Notebook: nanobody variants against a DUF2459 domain-containing protein

One arginine on a target helix gave this site its character: the nanobody met it with an acid that paired with its charge and with nonpolar side chains that lay along it. The target was a DUF2459 domain-containing protein from an unclassified member of the Porticoccaceae. Structures and binding effects alike were computed by a prediction model; they are plausible estimates, and nothing here was measured.

Target sequence: MSDSQLYFCRDGIHTHLVIPSAALLRVLPELDEQLRGTQWARIGWGDYLYYGSAQQSLMLGLRALLLPTRATIAVLGISDINQYRSSYATGRTYSINANLGVIDAVVAFISRHFKVDKYHQLIKVRARDSGETFFQSRGIYMCINTCNNWTSRGLKIAGLRCLPRLNFLPSQVERSVRRNGYLPLPLLLPEPQQQSN
Starting nanobody sequence: QVQLVESGGGLVQAGGSLRLSCAASGFTLEVLIMAWYRQAPGKEREWVAAIISHLRRIRYADSVKGRFTISRDNAKNTVYLQMNSLKPEDTAVYYCNVILFLSDGTVGPYWGQGTQVTVSA

In silico complex, binder last:
Amino acid sequence: MSDSQLYFCRDGIHTHLVIPSAALLRVLPELDEQLRGTQWARIGWGDYLYYGSAQQSLMLGLRALLLPTRATIAVLGISDINQYRSSYATGRTYSINANLGVIDAVVAFISRHFKVDKYHQLIKVRARDSGETFFQSRGIYMCINTCNNWTSRGLKIAGLRCLPRLNFLPSQVERSVRRNGYLPLPLLLPEPQQQSN
Amino acid sequence: QVQLVESGGGLVQAGGSLRLSCAASGFTLEVLIMAWYRQAPGKEREWVAAIISHLRRIRYADSVKGRFTISRDNAKNTVYLQMNSLKPEDTAVYYCNVILFLSDGTVGPYWGQGTQVTVSA
Repeated sequence: MSDSQLYFCRDGIHTHLVIPSAALLRVLPELDEQLRGTQWARIGWGDYLYYGSAQQSLMLGLRALLLPTRATIAVLGISDINQYRSSYATGRTYSINANLGVIDAVVAFISRHFKVDKYHQLIKVRARDSGETFFQSRGIYMCINTCNNWTSRGLKIAGLRCLPRLNFLPSQVERSVRRNGYLPLPLLLPEPQQQSN
Repeated sequence: QVQLVESGGGLVQAGGSLRLSCAASGFTLEVLIMAWYRQAPGKEREWVAAIISHLRRIRYADSVKGRFTISRDNAKNTVYLQMNSLKPEDTAVYYCNVILFLSDGTVGPYWGQGTQVTVSA
């Protein structure tokens, strides 16, 4: 089996899984609109009202933590992981080794969370100007089941030793990744092919 | 203990047909994906076809679409790959892959040992 990789990203209060676009498109071809021409798919899970809204307010954030709410799953296509990770000042990106079978297991986990309509199509909620698109998700978002718990479950499926039920905060997920022997990719990597004159 | 056993491979002339079987045993868990992959000599393993049970979808690689048909028999816990109009470039070892959702919340890939398919001109 050929070796491959996925990424874990932390940016502020959010954690994400990053997987090969081709692997996700094999299972969810309707994501072609979001992923065409990209190498990677960044996937996140969060509250329907707060995470999927165009306006993220303090009240929506507090509601998401205190009351059970519906969930969304977010998809963002990434053409170049190094360009993507250089665009955020405080974020950290970890490269996680994964073989083909492990990648497909993570894809199965991710795809299981999408709700489908009566025609078996994904249910789009909205898109942000960035191109990040939100879909209806299975599951209930609340203080004991956050985006970080979800991301930790994906990392456990990827083979990391994690305790998803205890990973409520992004720092807890990141600590688990580091305890598995991973270090963040250097923040200041040069882009040797990308310099314009 | 999960076990996958592929069968049905062999030598066939171009234009011919074969039916591969993958018998799965040793589990009582939810099957999320049942898939076929293939690996030609000196090449990386590539995806061929899949049944995505939780989405009720069947997917094929472009290179086999219209010629291959994946199916399953739930009573026998077996997945099949009917390969028609075979071409020499279909020569490969074919692997069964099953993605299972386990009761402890983990999701594990399981692979068979592979079965050789050889298509002569």

Numbering ran sequentially along each chain, not by an antibody scheme. The arginine was target Arg112. In the starting model, binder Glu30 (CDR1) formed a salt bridge with it, while Leu32 (CDR1), His54 (CDR2) and Phe101 (CDR3) rested against it. At the other edge, CDR2 residues Arg57 and Arg59 reached the target stretch from Arg26 to Glu30. Between these regions, CDR3 residues Ile99, Val107 and Pro109 covered a mostly nonpolar patch around target Gly101, Ala105 and Ile157. Each variant below was compared with the parent, the best-ranked design at that point.

1. The first variant combined p.Arg57Lys (CDR2) with p.Asn97Pro (CDR3). It was predicted to bind far worse, so the starting design remained the parent. Parental Arg57 bridged to target Glu30, and its side chain hydrogen-bonded to the backbone of Val27 and His120; Asn97 only grazed Asp104. Neither new residue was placed confidently. Lysine keeps the positive charge but lacks arginine's broad, multi-donor head, a possible handicap here, though proline may have contributed.

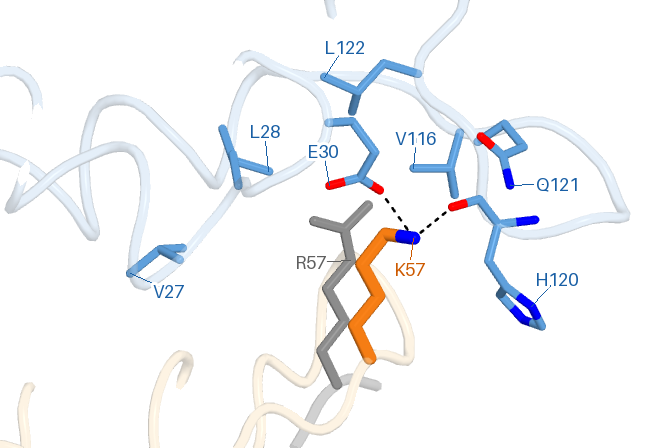
Close-up of p.Arg57Lys, with the old side chain in gray, the new one in orange and target residues including Val27, Glu30 and His120 in blue. Each close-up shows one of several predicted models, with close polar atoms joined by dashes; the discussion ignores those that don't recur across predictions.

2. The next variant paired p.Gly105Tyr with p.Thr106Trp, both in CDR3. It ranked worse, and the parent was kept. Tyr105, like Gly105, had no steady contact. Trp106 lay against target Ala105 and Ile157, where Thr106 had only brushed Lys156, and Phe101 gained Phe109 and Ile157. Val107, however, lost Ala105 and Ile157. The bulky tryptophan may have displaced valine from that patch.

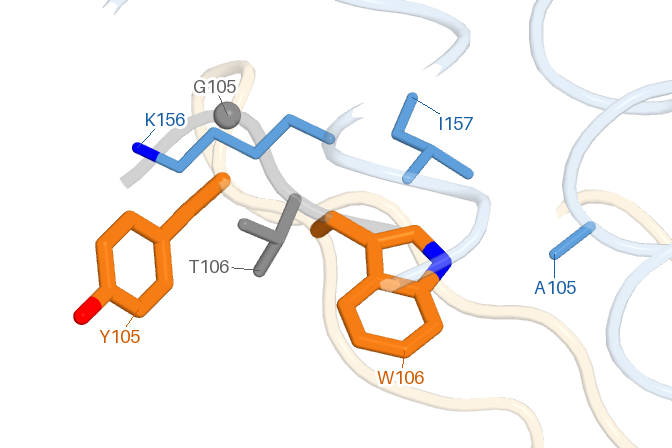
Close-up of p.Thr106Trp and p.Gly105Tyr near target Ala105, Lys156 and Ile157.

3. This variant carried p.Arg57Leu and p.Arg59Asn in CDR2. It was a poorer predicted binder, leaving the parent unchanged. Leu57 touched target Pro29 but gave up the salt bridge to Glu30 and the hydrogen bonds to the Val27 and His120 backbone. Asn59 kept the bond to the Arg26 backbone but lost Pro29. Uncharged leucine could not replace arginine's pairing with the acid, a likely part of the cost.

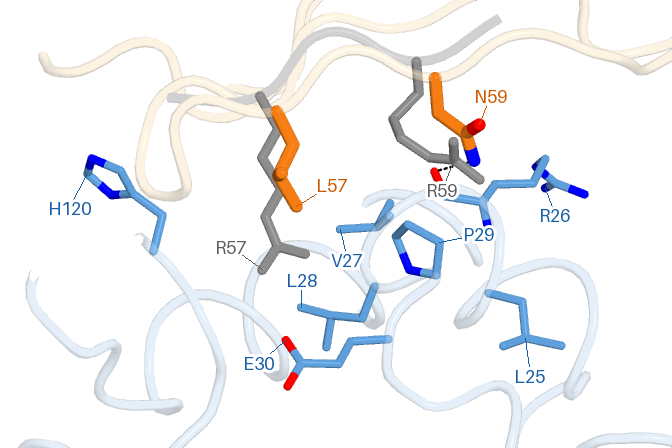
Close-up of p.Arg57Leu and p.Arg59Asn beside target Arg26, Val27, Pro29 and Glu30.

4. Here p.Leu29Gly (CDR1) was joined to p.Phe101Tyr (CDR3). The variant was superior by the score and became the new parent. Position 29 had no steady target contact before or after. Tyr101 stayed against target Arg112, as Phe101 had, while Val107 lost Ala105. Tyrosine's added hydroxyl may suit this polar, charged neighborhood, but the contacts did not clearly explain the gain, nor could it be assigned to either substitution.

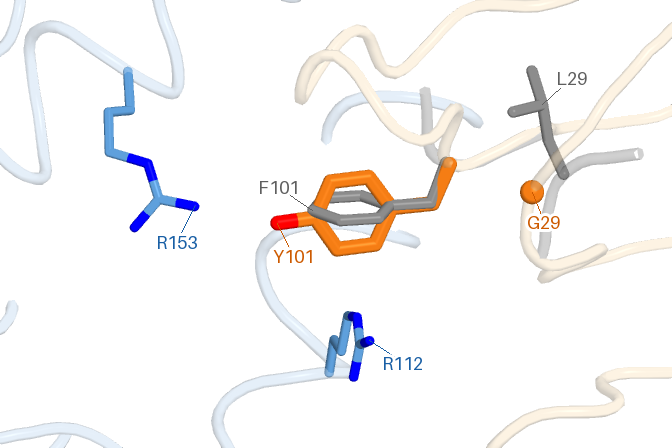
Close-up of p.Phe101Tyr and p.Leu29Gly, with target Arg112 and Arg153 drawn.

5. The variant with p.Tyr101Phe, which restored the original residue, and p.Val107Ala was predicted to bind worse than the new parent, which was retained. Phe101 only skimmed target Arg112, and Ala107 only skimmed Ile157; both parental residues had made firmer contact. Loss of the tyrosine hydroxyl and of valine's bulk may both have mattered.

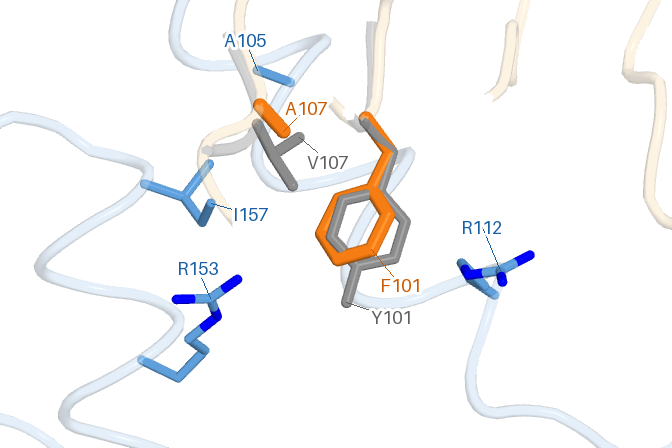
Close-up of p.Val107Ala and p.Tyr101Phe, with target Ala105, Arg112 and Ile157.

6. Next came p.Glu30Asp in CDR1 with p.Arg57Asp in CDR2. Predicted binding was greatly impaired, and the parent stood. Binder Glu30 had paired with target Arg112, and binder Arg57 with target Glu30. Neither aspartate was positioned confidently. At 57, the substitution set a negative charge where the target also offers one, so repulsion probably contributed.

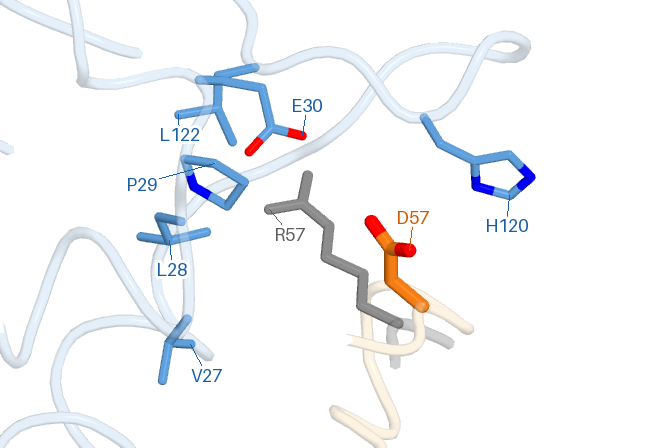
Close-up of p.Arg57Asp near target Val27, Glu30 and His120.

7. This variant held p.Ile33Thr (CDR1) and p.Arg59His (CDR2). It ranked far worse and was not carried forward. Thr33 barely reached target Ala108, against which Ile33 had rested. His59 kept arginine's hydrogen bond to the Arg26 backbone and its contact with Pro29, and added Arg26. Threonine's smaller, more polar side chain may have weakened the nonpolar contact, yet so large a drop was not explained by the contacts alone.

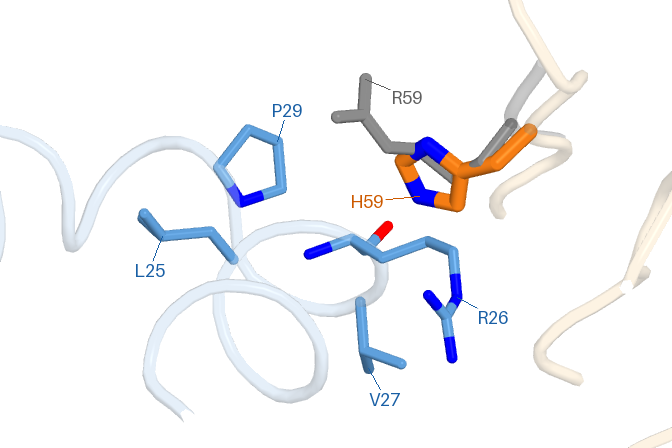
Close-up of p.Arg59His with target Arg26, Val27 and Pro29.

8. With p.Leu32Ser (CDR1) and p.Arg59Tyr (CDR2), the variant was far inferior by the score; the parent did not change. Ser32 hydrogen-bonded to target Arg112 but lost the nonpolar contact with Ala108. Tyr59 kept Pro29 and gained Val27, exchanging the Arg26 backbone bond for one to Val27. Elsewhere, Ile99 lost Asp104 and Val107 lost Ile157. Serine offers little nonpolar surface, a plausible part of the loss.

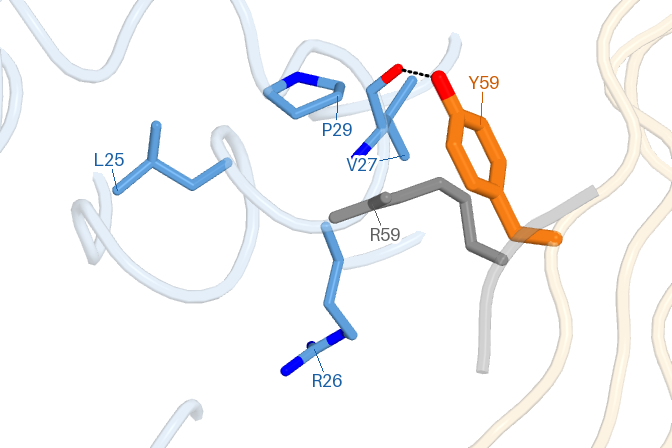
Close-up of p.Arg59Tyr against target Arg26, Val27 and Pro29.

9. Both CDR2 arginines were replaced in the variant carrying p.Arg57Leu and p.Arg59Val. It was predicted to bind far worse, and the parent was kept. Leu57 and Val59 both lay on target Pro29, but the salt bridge to Glu30 and the side-chain bonds to the backbone of Arg26, Val27 and His120 were gone. Two nonpolar side chains probably could not repay those polar losses.

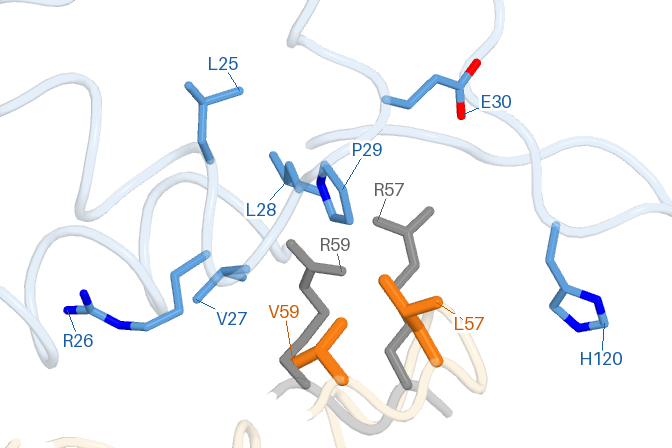
Close-up of p.Arg57Leu and p.Arg59Val around target Arg26, Pro29 and Glu30.

10. The following variant united p.Arg57Thr (CDR2) with p.Gly108Glu (CDR3). It was a far poorer predicted binder, so the parent remained. Thr57 made no steady contact, and neither did Glu108, where glycine had just touched Ala105. Val107 and Pro109 gained Ala105, but Arg59 lost its bond to the Arg26 backbone. Short, neutral threonine could not supply arginine's charge, which may explain part of the drop.

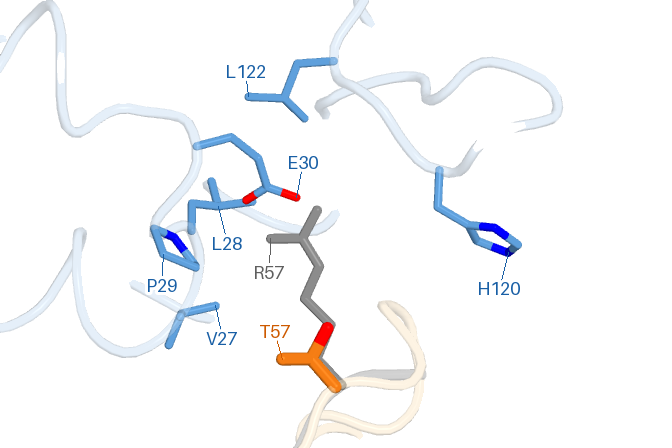
Close-up of p.Arg57Thr with target Val27, Glu30 and His120.

11. In CDR2, p.Leu55Tyr accompanied p.Arg57Gln. The variant ranked worse, and the parent held its place. Tyr55 settled against target Leu28 and Val116, where Leu55 had made only light contacts. Gln57 had no steady contact. Glutamine is polar but uncharged, so the lost salt bridge to target Glu30 may have outweighed the gain at 55.

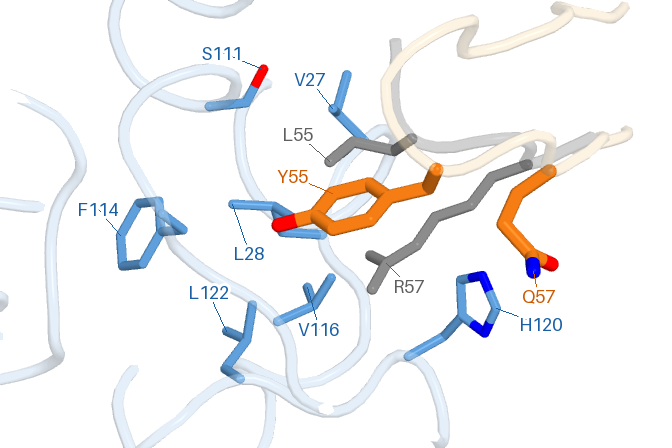
Close-up of p.Leu55Tyr and p.Arg57Gln, with target Leu28, Val116 and His120.

12. Two CDR3 substitutions, p.Ile99Arg and p.Pro109Glu, made up this variant. Binding was predicted to be impaired, and the parent was retained. Arg99 kept target Asp104 and hydrogen-bonded to the Gly101 backbone, but lost Ala105. Glu109 lost the contact proline had made with Gly101. Binder Glu30 gained a salt bridge with target Arg138, while Tyr37 lost its bond to Asp104. Charged side chains may fit this largely nonpolar patch poorly.

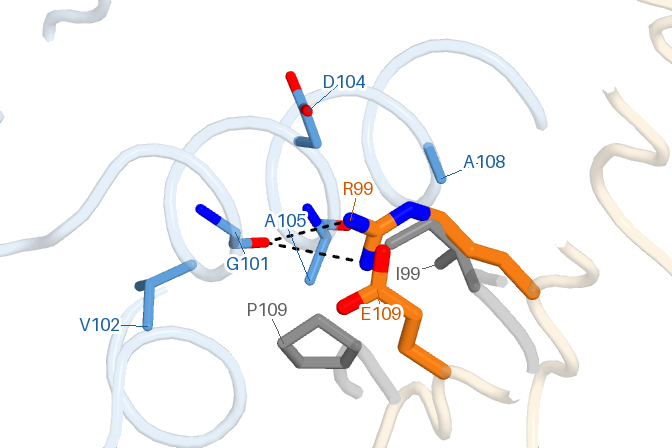
Close-up of p.Ile99Arg and p.Pro109Glu near target Gly101, Asp104 and Ala105.

13. Again in CDR3, p.Val107Ala was combined with p.Pro109Leu. The variant was a better predicted binder and became the parent. Ala107 still met target Ile157. Leu109 kept Gly101 and added Val102 and Ala105, while Tyr101 gained Phe109 and His113 and His54 gained a bond to the Arg112 backbone. Leucine's larger nonpolar surface plausibly helped, though the two substitutions were not separated.

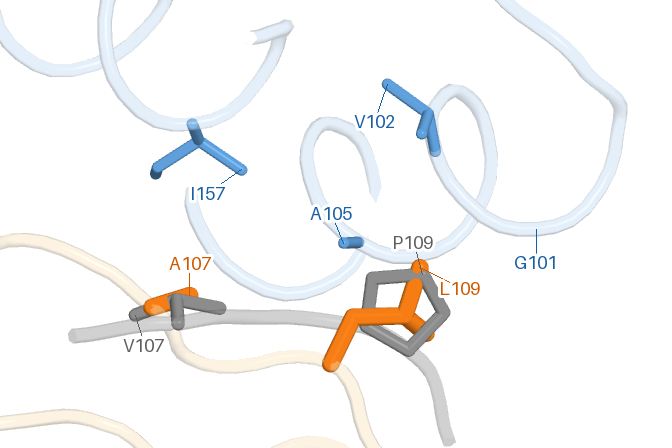
Close-up of p.Pro109Leu and p.Val107Ala with target Gly101, Val102, Ala105 and Ile157.

14. From this parent, p.Leu32Lys (CDR1) was joined to p.Arg59Val (CDR2). The variant was predicted to bind far worse and was set aside. Lys32 lay close to target Arg112, putting like charges together where leucine had made nonpolar contact. Val59 only brushed Arg26, losing arginine's backbone bond and its contact with Pro29. Charge repulsion at 32 probably contributed.

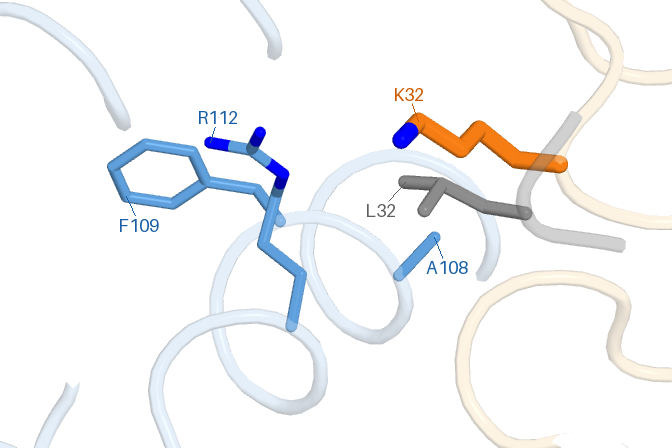
Close-up of p.Leu32Lys beside target Ala108, Phe109 and Arg112.

15. Two prolines entered with p.His54Pro (CDR2) and p.Ala107Pro (CDR3). The variant ranked far worse, and the parent stayed. His54 had hydrogen-bonded to target Ser111 and to the Arg112 backbone, and Ala107 had touched Ile157. Neither proline had a confident placement. Proline cannot provide histidine's side-chain hydrogen bonds, a likely part of the loss.

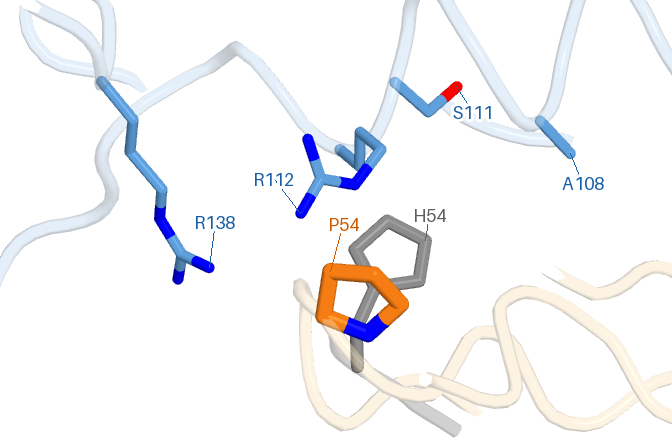
Close-up of p.His54Pro with target Ala108, Ser111 and Arg112.

16. This variant carried p.Ile52Phe (CDR2) and p.Tyr101Phe (CDR3). It was far inferior by the score, so the parent was unchanged. Phe52 still lay on target Val27. Phe101 kept Phe109 and Arg112 but lost His113; His54 lost its bond to the Arg112 backbone, and Leu109 lost Val102. Removing the tyrosine hydroxyl may have hurt, but the shares of the two substitutions stayed unknown.

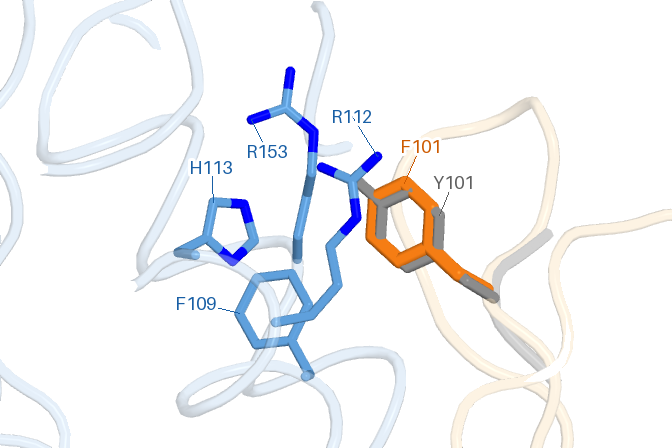
Close-up of p.Tyr101Phe with target Phe109, Arg112 and His113.

The best design overall was therefore the parent from paragraph 13, carrying p.Leu29Gly, p.Phe101Tyr, p.Val107Ala and p.Pro109Leu. It ranked far better than the starting design, and its interface was predicted with confidence.

Final nanobody sequence: QVQLVESGGGLVQAGGSLRLSCAASGFTGEVLIMAWYRQAPGKEREWVAAIISHLRRIRYADSVKGRFTISRDNAKNTVYLQMNSLKPEDTAVYYCNVILYLSDGTAGLYWGQGTQVTVSA

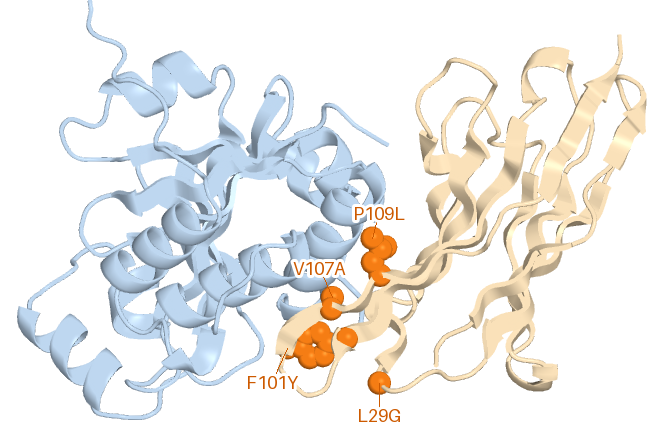
The whole final complex, with the target in pale blue, the binder in pale orange and the side chains that differ from the start as orange spheres.

What this target wants from a binder, as far as the predictions went, was charge at the edges and nonpolar cover between them. They favored arginine at binder position 57, facing target Glu30 and the Val27 and His120 backbone: lysine, leucine, aspartate, threonine and glutamine all ranked worse. They also favored arginine at 59, near Arg26 and Pro29, over asparagine, histidine, tyrosine and valine. Every one of those variants carried a second substitution, so the cost of each change alone remained uncertain.

Around target Arg112, the favored set was glutamate at 30, leucine at 32, histidine at 54 and tyrosine at 101. Serine or lysine at 32 accompanied large losses, always alongside a change at 59. Tyrosine at 101 was present in both improvements, and both returns to phenylalanine ranked worse, again with companions. In CDR3, the predictions favored isoleucine at 99, a small alanine at 107 and leucine at 109, over target Gly101, Val102, Ala105 and Ile157. Alanine at 107 ranked worse in one pairing and better beside Leu109, so its value seemed to depend on context.

The predictions advised against an acid at 57, a positive charge at 32, and charged side chains at 99 and 109 together. Proline at 54 and 107 together also fared badly. Added contact alone was no guide: Trp106 and Tyr55 both touched more of the target, yet their variants ranked worse.